# Mutating a minibinder against a Turicibacter conserved domain protein

The target was a conserved domain protein from Turicibacter.

Target sequence: MDDKIYYLIGLFDEVTNEQIQNIHRELSNHEVPSSSMCPHLTFGSWTNVDLNLLCHWLEEVCENQEEIQINFNHLGLFSLKVSFLAPYVSKQLIEFHDKIHERFEEYCGQMGYNYTAKSNNWVPHATLVLDEEEAVLRSLPVIAEAFVPFSGKITSLLLCEFGTFEEIKKFKLKQSMEV

Starting binder sequence: SESDAEKLLRIAEKAVEKAERGEASGEAVFFLMEEAALQIRFMGDDELFRQALRELREFKERYRNRKN

Backbone model:
Amino acid sequence: MDDKIYYLIGLFDEVTNEQIQNIHRELSNHEVPSSSMCPHLTFGSWTNVDLNLLCHWLEEVCENQEEIQINFNHLGLFSLKVSFLAPYVSKQLIEFHDKIHERFEEYCGQMGYNYTAKSNNWVPHATLVLDEEEAVLRSLPVIAEAFVPFSGKITSLLLCEFGTFEEIKKFKLKQSMEV
Amino acid sequence: SESDAEKLLRIAEKAVEKAERGEASGEAVFFLMEEAALQIRFMGDDELFRQALRELREFKERYRNRKN
Repeated sequence: MDDKIYYLIGLFDEVTNEQIQNIHRELSNHEVPSSSMCPHLTFGSWTNVDLNLLCHWLEEVCENQEEIQINFNHLGLFSLKVSFLAPYVSKQLIEFHDKIHERFEEYCGQMGYNYTAKSNNWVPHATLVLDEEEAVLRSLPVIAEAFVPFSGKITSLLLCEFGTFEEIKKFKLKQSMEV
Repeated sequence: SESDAEKLLRIAEKAVEKAERGEASGEAVFFLMEEAALQIRFMGDDELFRQALRELREFKERYRNRKN
């Protein structure tokens, strides 16, 4: 019997996506392979959790949650394994992540461990290059030249099943009211 | 018994098989393989990471060639 693995990812508005996709285009122009997925930021992963209970909880968390402002203001590395865009880690972002993880952390397992609040190890990021060391290394000057800090926002969360990548549920966040 | 890294790769390989039968989108499988590779690398299994990358690249080539 195979494990049921779920992922929760933050999705950006189109303007933010286009900014990130410009960097992927520059990588392509320099023949550096990069991620082919739409831009996202992962908030968590759970294994064999009661899906109805998780969805109900996430609905509650997102019900009155404003869109998350993101300031992509630096680049990061997980060694020479991953190069990524990194946001300023705002109080808003951390508090939202903490809320998400108030329940069901016992289901995060080893796969979800680094996304948990209790690990103190969550590094919010948008992956640019996940590849062999040489490709990640080659990406650095390209990314450094192409990147200018930009503001963006997370407008929704998407819960999906890992093995099928089927959309289970999308949680739209509340648009901010203008002053 | 099967390690967590081995489970991830097996799940991703099943998704590739479905995509090659036309039963899943290639784009969704690209995401799945990338995520599997990322987690395998974080688990420290460099051999399985390289295997996952090889399988992803081979699938992308087969996918591109079918459109030709």

All structures here were generated by a model, and all effects on binding were predicted by scoring those structures rather than measured.

1. Leu32 to Glu and Phe42 to Met, both in the binder's second helix, together left predicted binding about the same. Leu32 had rested against the target's Phe162 and Gly163. The glutamate stayed beside Phe162, reached Phe165 and hydrogen-bonded to the target's Tyr7 and Gly163 backbone, while Met42 took over the contact with the target's Phe78. The new bonds may only have repaid the cost of stripping water from a carboxylate. The starting sequence remained the working design.

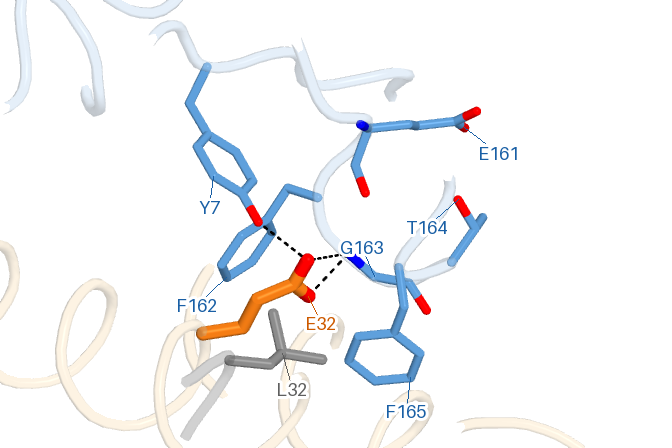
Leu32 to Glu near the target's Tyr7, Phe162, Gly163 and Phe165, with the old side chain gray, the new one orange and target residues blue. Each close-up shows one of several predicted models, with close polar atoms joined by dashes; the text follows the consensus of the predictions, so the two can differ.

2. Phe42 to Tyr made no appreciable difference to the score. The ring left the target's Phe78 for Asn114, and the neighbouring binder residue, Met43, lost touch with the target's Met111. This looked like an even exchange of contacts, and the mutation was not kept.

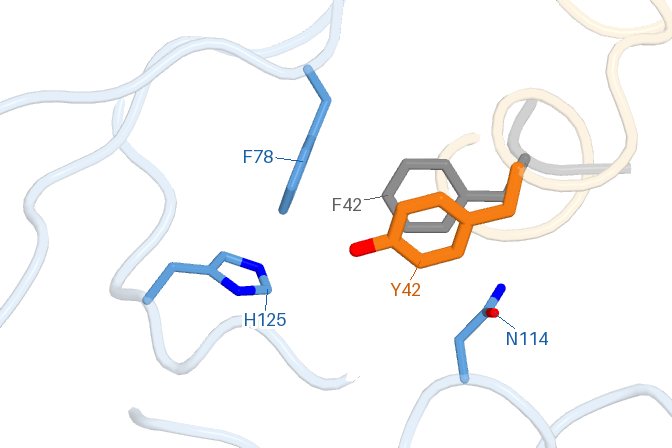
Phe42 to Tyr, with the target's Phe78, Asn114 and His125.

3. With Met43 to Leu, also in the second helix, the expected binding held level. Methionine had lain against the target's Met111, whereas the shorter, branched leucine only grazed Gln110. The Met111 contact therefore seemed to contribute little from this position. Methionine stayed.

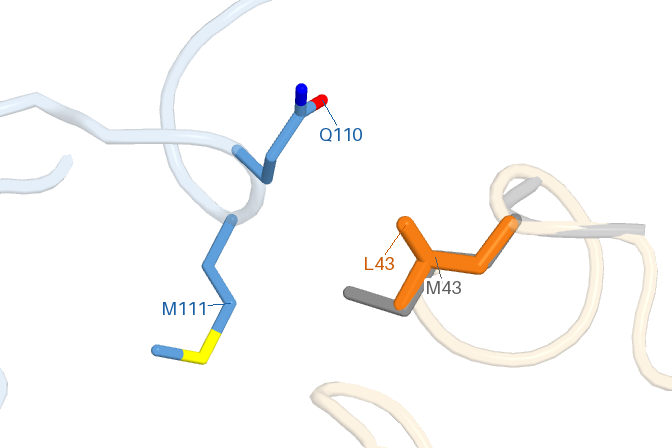
Met43 to Leu, with the target's Gln110 and Met111.

4. Glu34 to Val, in the middle of the second helix, was predicted to weaken binding. The glutamate had hydrogen-bonded to Ser35 and Ser36 in a target loop, including the Ser36 backbone. The mutant could not be placed reliably, so its contacts were unknown. Valine's side chain cannot form such bonds and is less suited to a helix, either of which could explain the loss. Glu34 was retained.

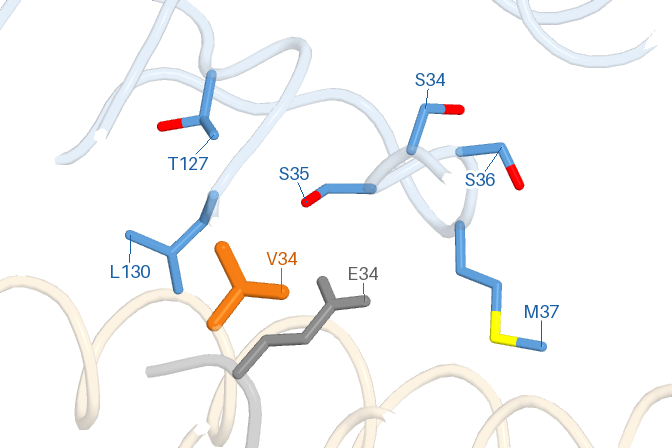
Glu34 to Val, with the target's Ser34, Ser35, Ser36 and Met37.

5. Lys14 to Arg in the first helix, combined with Phe42 to Trp, scored on a par with the working design. Arginine preserved the salt bridge to the target's Asp2. The larger tryptophan ring spanned the target's Phe78, Asn114 and Tyr115, but the binder's Met43 again parted from Met111. The broader aromatic contact brought no net benefit in this pairing, and neither mutation was adopted.

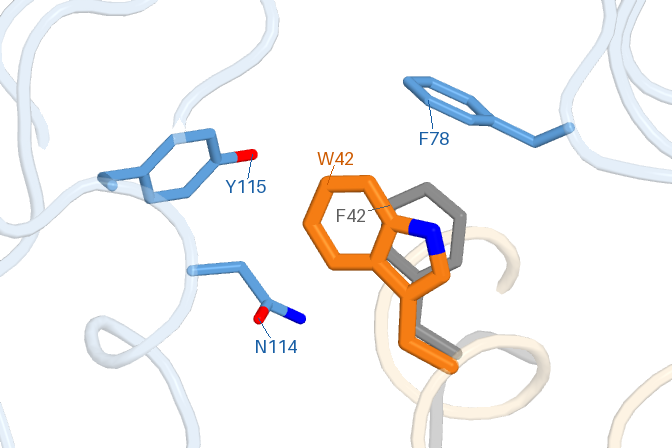
Phe42 to Trp, with the target's Phe78, Asn114 and Tyr115.

6. The Asp4 to Glu mutant, altered near the start of the first helix, was expected to be a stronger binder. Aspartate had only just reached the target's Gln110, while glutamate settled against it, and the binder's Met43 shifted from Met111 to Gln110 as well. With the charge unchanged, the extra methylene probably helped through reach or through glutamate's greater preference for helices. This mutant became the working design.

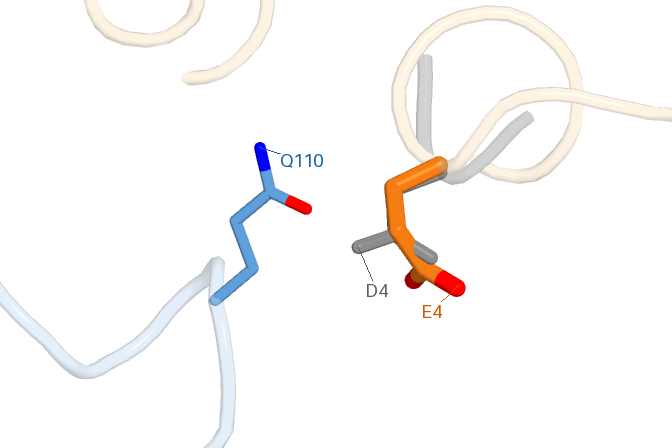
Asp4 to Glu, with the target's Gln110.

7. Phe31 to Tyr, in the second helix, was inferior by the score. The phenylalanine had nestled among the target's Tyr7, Met37, His40 and Phe165, and the model gave no dependable placement for the mutant. A plausible reading is that this largely nonpolar pocket accommodated a polar group poorly, even a single hydroxyl. The mutation was discarded.

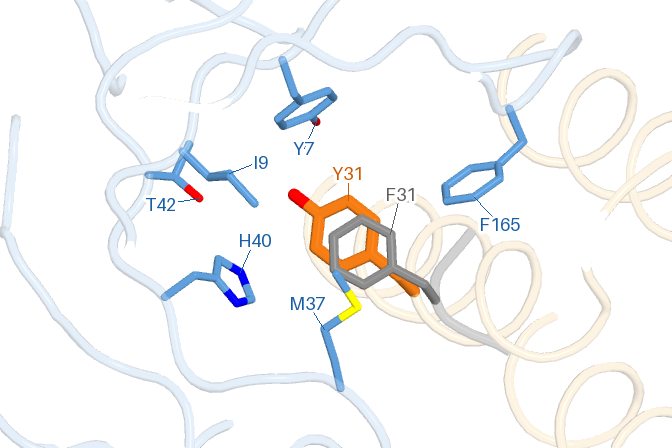
Phe31 to Tyr, with the target's Tyr7, Met37, His40 and Phe165.

8. Phe31 to Asp, together with Asp46 to Glu in the third helix, lowered the predicted affinity. Of the pocket residues, Asp31 touched only the target's Met37. Glu46 scarcely reached the target's Lys81, with which Asp46 had formed a salt bridge. A new salt bridge from the binder's Arg50 to the target's Glu132 did not make up the difference. Replacing the ring with a small charged group was a likely cause, though either mutation could have contributed. Both were dropped.

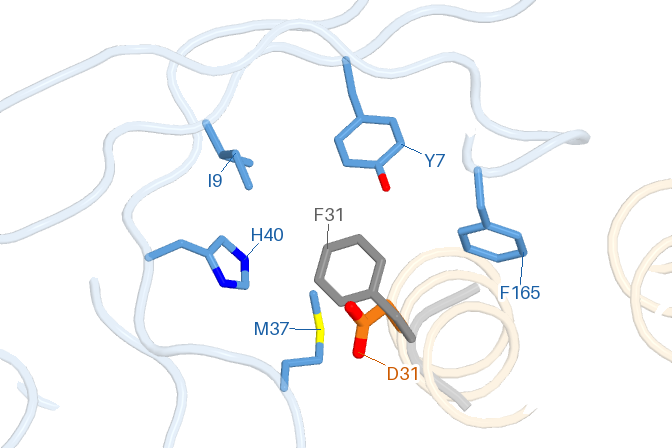
Phe31 to Asp, with the target's Tyr7, Met37, His40 and Phe165.

9. Leu53 to Val, in the third helix, was predicted to strengthen binding. Leucine had touched the target's Leu130, Asp131 and Glu132, but valine met only Asp131. The contacts alone did not explain the gain, although less hydrophobic bulk may have suited this acidic loop. Val53 entered the working design.

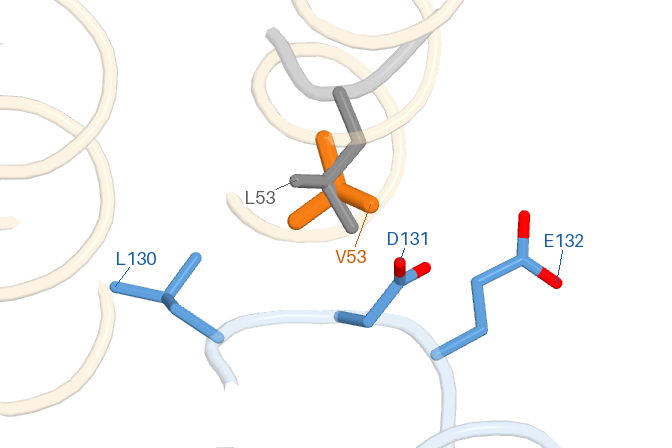
Leu53 to Val, with the target's Leu130, Asp131 and Glu132.

10. Leu32 to Val proved superior by the score. Valine kept leucine's contacts with the target's Phe162 and Gly163, and the differences lay around it. The binder's Phe31 now reached the target's Cys160 and Phe162, and its Phe30 reached Met37, while its Leu8 and Ala28 lost contacts with Phe162 and Phe165, respectively. A shorter side chain may have let the second helix sit more snugly, something the longer glutamate tried earlier would not have offered. The valine was kept.

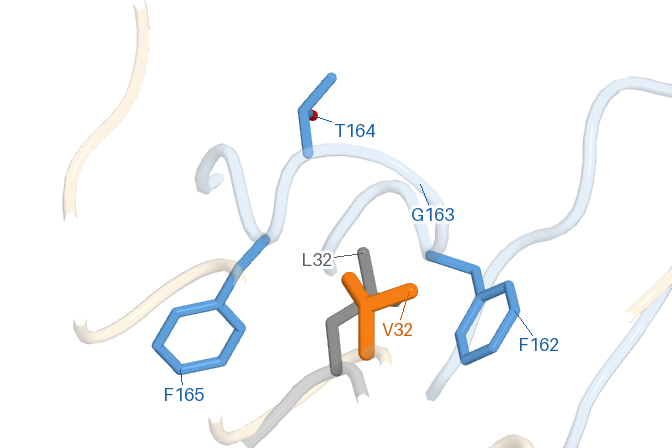
Leu32 to Val, with the target's Phe162, Gly163, Thr164 and Phe165.

11. Lys18 to Arg in the first helix and Gln39 to Asn in the second gave a mutant expected to bind more strongly. Lys18 had had no consistent partner, whereas arginine hydrogen-bonded to the backbone of the target's Gly163. Asn39 retained glutamine's contact with the target's Met111 and its hydrogen bond to Tyr115, while also lying against Tyr115 and bonding to Tyr7. The guanidinium group and the shorter amide each seemed well placed, but their contributions could not be separated. Both joined the working design.

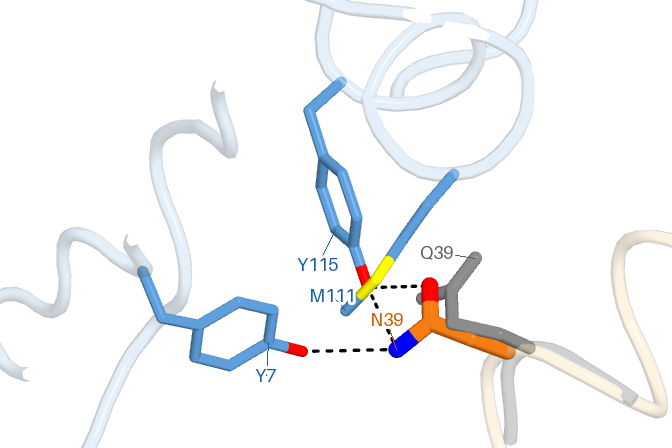
Gln39 to Asn, with the target's Tyr7, Met111 and Tyr115.

12. Leu38 to Glu, in the second helix, neither raised nor lowered predicted binding appreciably. Leucine had leaned on the target's Phe78, while glutamate lay against Leu130 and hydrogen-bonded to His125 and Thr127. The binder's Phe42 also left Phe78, and its Arg41 lost a hydrogen bond to the target's Ser79. Polar gains apparently balanced these losses, and leucine remained.

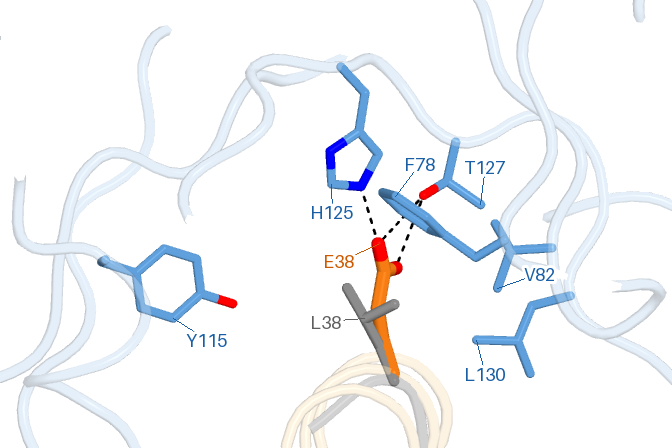
Leu38 to Glu, with the target's Phe78, His125, Thr127 and Leu130.

13. For Arg57 to Lys, in the third helix, the score was essentially unchanged. Lysine maintained the salt bridges to the target's Asp131 and Glu132, though it did not lie against Glu132 as arginine had. Either positive side chain seemed to satisfy this acidic pair. The working design kept arginine.

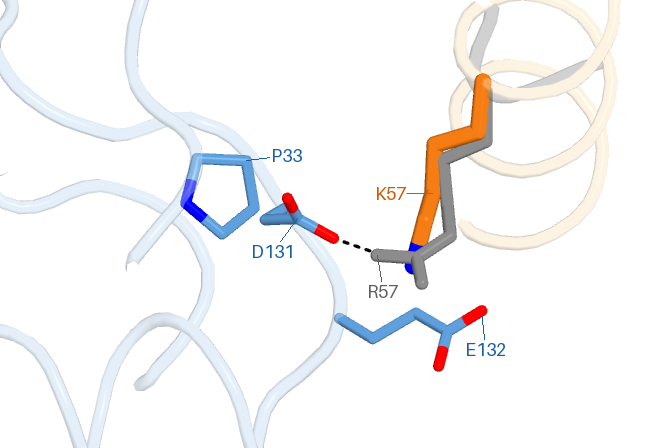
Arg57 to Lys, with the target's Asp131 and Glu132.

14. Leu38 to Glu, this time with Phe42 to His, was expected to bind about as well as the working design. Glu38 again bonded to the target's His125 and Thr127. His42 exchanged Phe78 and Tyr115 for the target's Asn114 and Asn121, with hydrogen bonds involving backbone atoms. Meanwhile the binder's Phe31 drew away from the target's Tyr7 and Cys160. The richer polar network yielded no net advantage, and the pair was set aside.

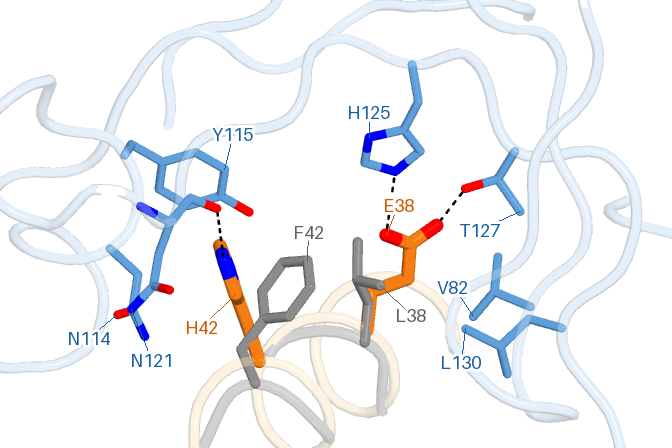
Leu38 to Glu and Phe42 to His, with the target's Asn114, Tyr115, Asn121, His125 and Thr127.

15. Arg41 to Phe, in the second helix, had little effect on predicted affinity. Arginine had run alongside the target's Phe78 and Lys81 and hydrogen-bonded to Ser79. Phenylalanine covered the same residues without that bond, suggesting that bulk here mattered more than charge. It was not adopted.

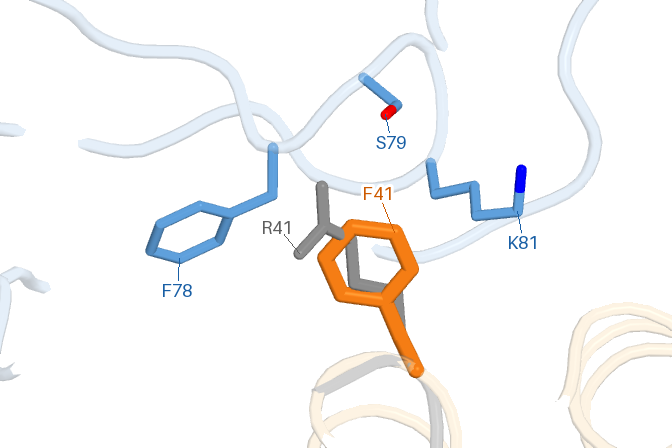
Arg41 to Phe, with the target's Phe78, Ser79 and Lys81.

16. Ala24 to Met, in the loop before the second helix, paired with Phe42 to His, came out even by the score. Methionine reached the target's Thr164, where alanine had made no lasting contact, and His42 touched Phe78 but gave up Tyr115. The hydrogen bonds from the binder's Arg18 to the target's Gly163, and from Arg41 to Ser79, disappeared, perhaps offsetting the added contact. Neither mutation was retained.

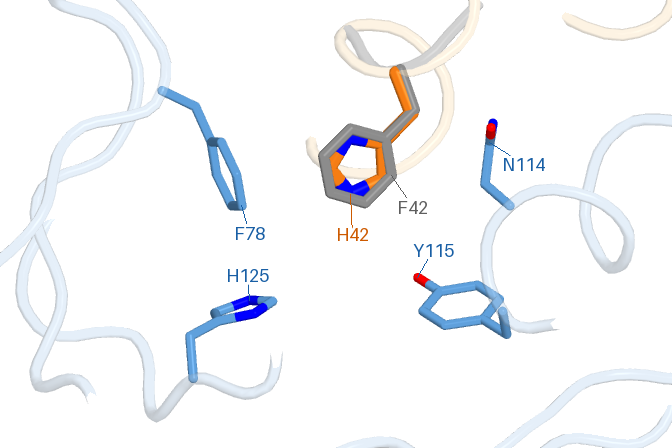
Phe42 to His, with the target's Phe78, Asn114, Tyr115 and His125.

The best design overall was mutant 11, which carried Asp4 to Glu, Lys18 to Arg, Leu32 to Val, Gln39 to Asn and Leu53 to Val. It was expected to be a far stronger binder than the starting design, and its interface was modelled with confidence.

Final binder sequence: SESEAEKLLRIAEKAVERAERGEASGEAVFFVMEEAALNIRFMGDDELFRQAVRELREFKERYRNRKN

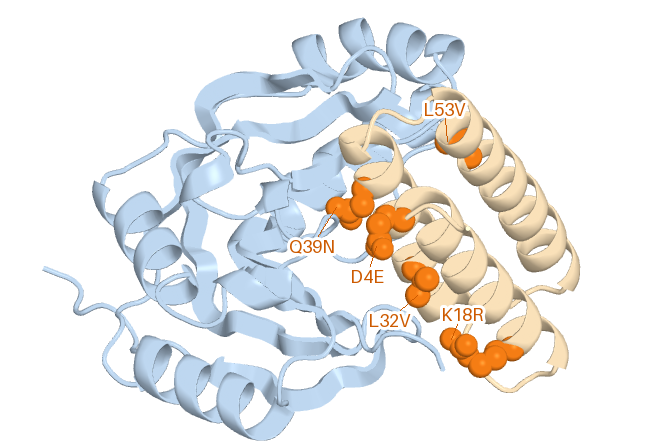
The final complex, with the target pale blue, the binder pale orange and the side chains that differ from the start shown as orange spheres.

For this target, the predictions favored an interface built on the binder's second helix. They called for a nonpolar ring at binder position 31, among the target's Tyr7, Met37 and Phe165, and a hydrogen-bonding glutamate at 34 for the Ser35–Ser36 loop. Compact valines were preferred to leucines at 32, beside the target's Gly163, and at 53, beside Asp131. Glutamate was preferred to aspartate at 4, against the target's Gln110. Asparagine at 39, linking the target's Tyr7 and Tyr115, was favored in combination with arginine at 18, which reached the Gly163 backbone.

Complementary charges lined the rest of the modelled interface. The binder's Lys7, Arg10 and Lys14 met the target's Asp2 and Asp3, its Asp46 met Lys81, and either arginine or lysine at 57 served Asp131 and Glu132. Binder positions 38, 41, 42 and 43 tolerated the substitutions tried, and extra hydrogen bonds or a larger ring there brought no predicted gain. The changes to avoid, by these predictions, were a polar group at 31 and the loss of the hydrogen-bonding side chain at 34.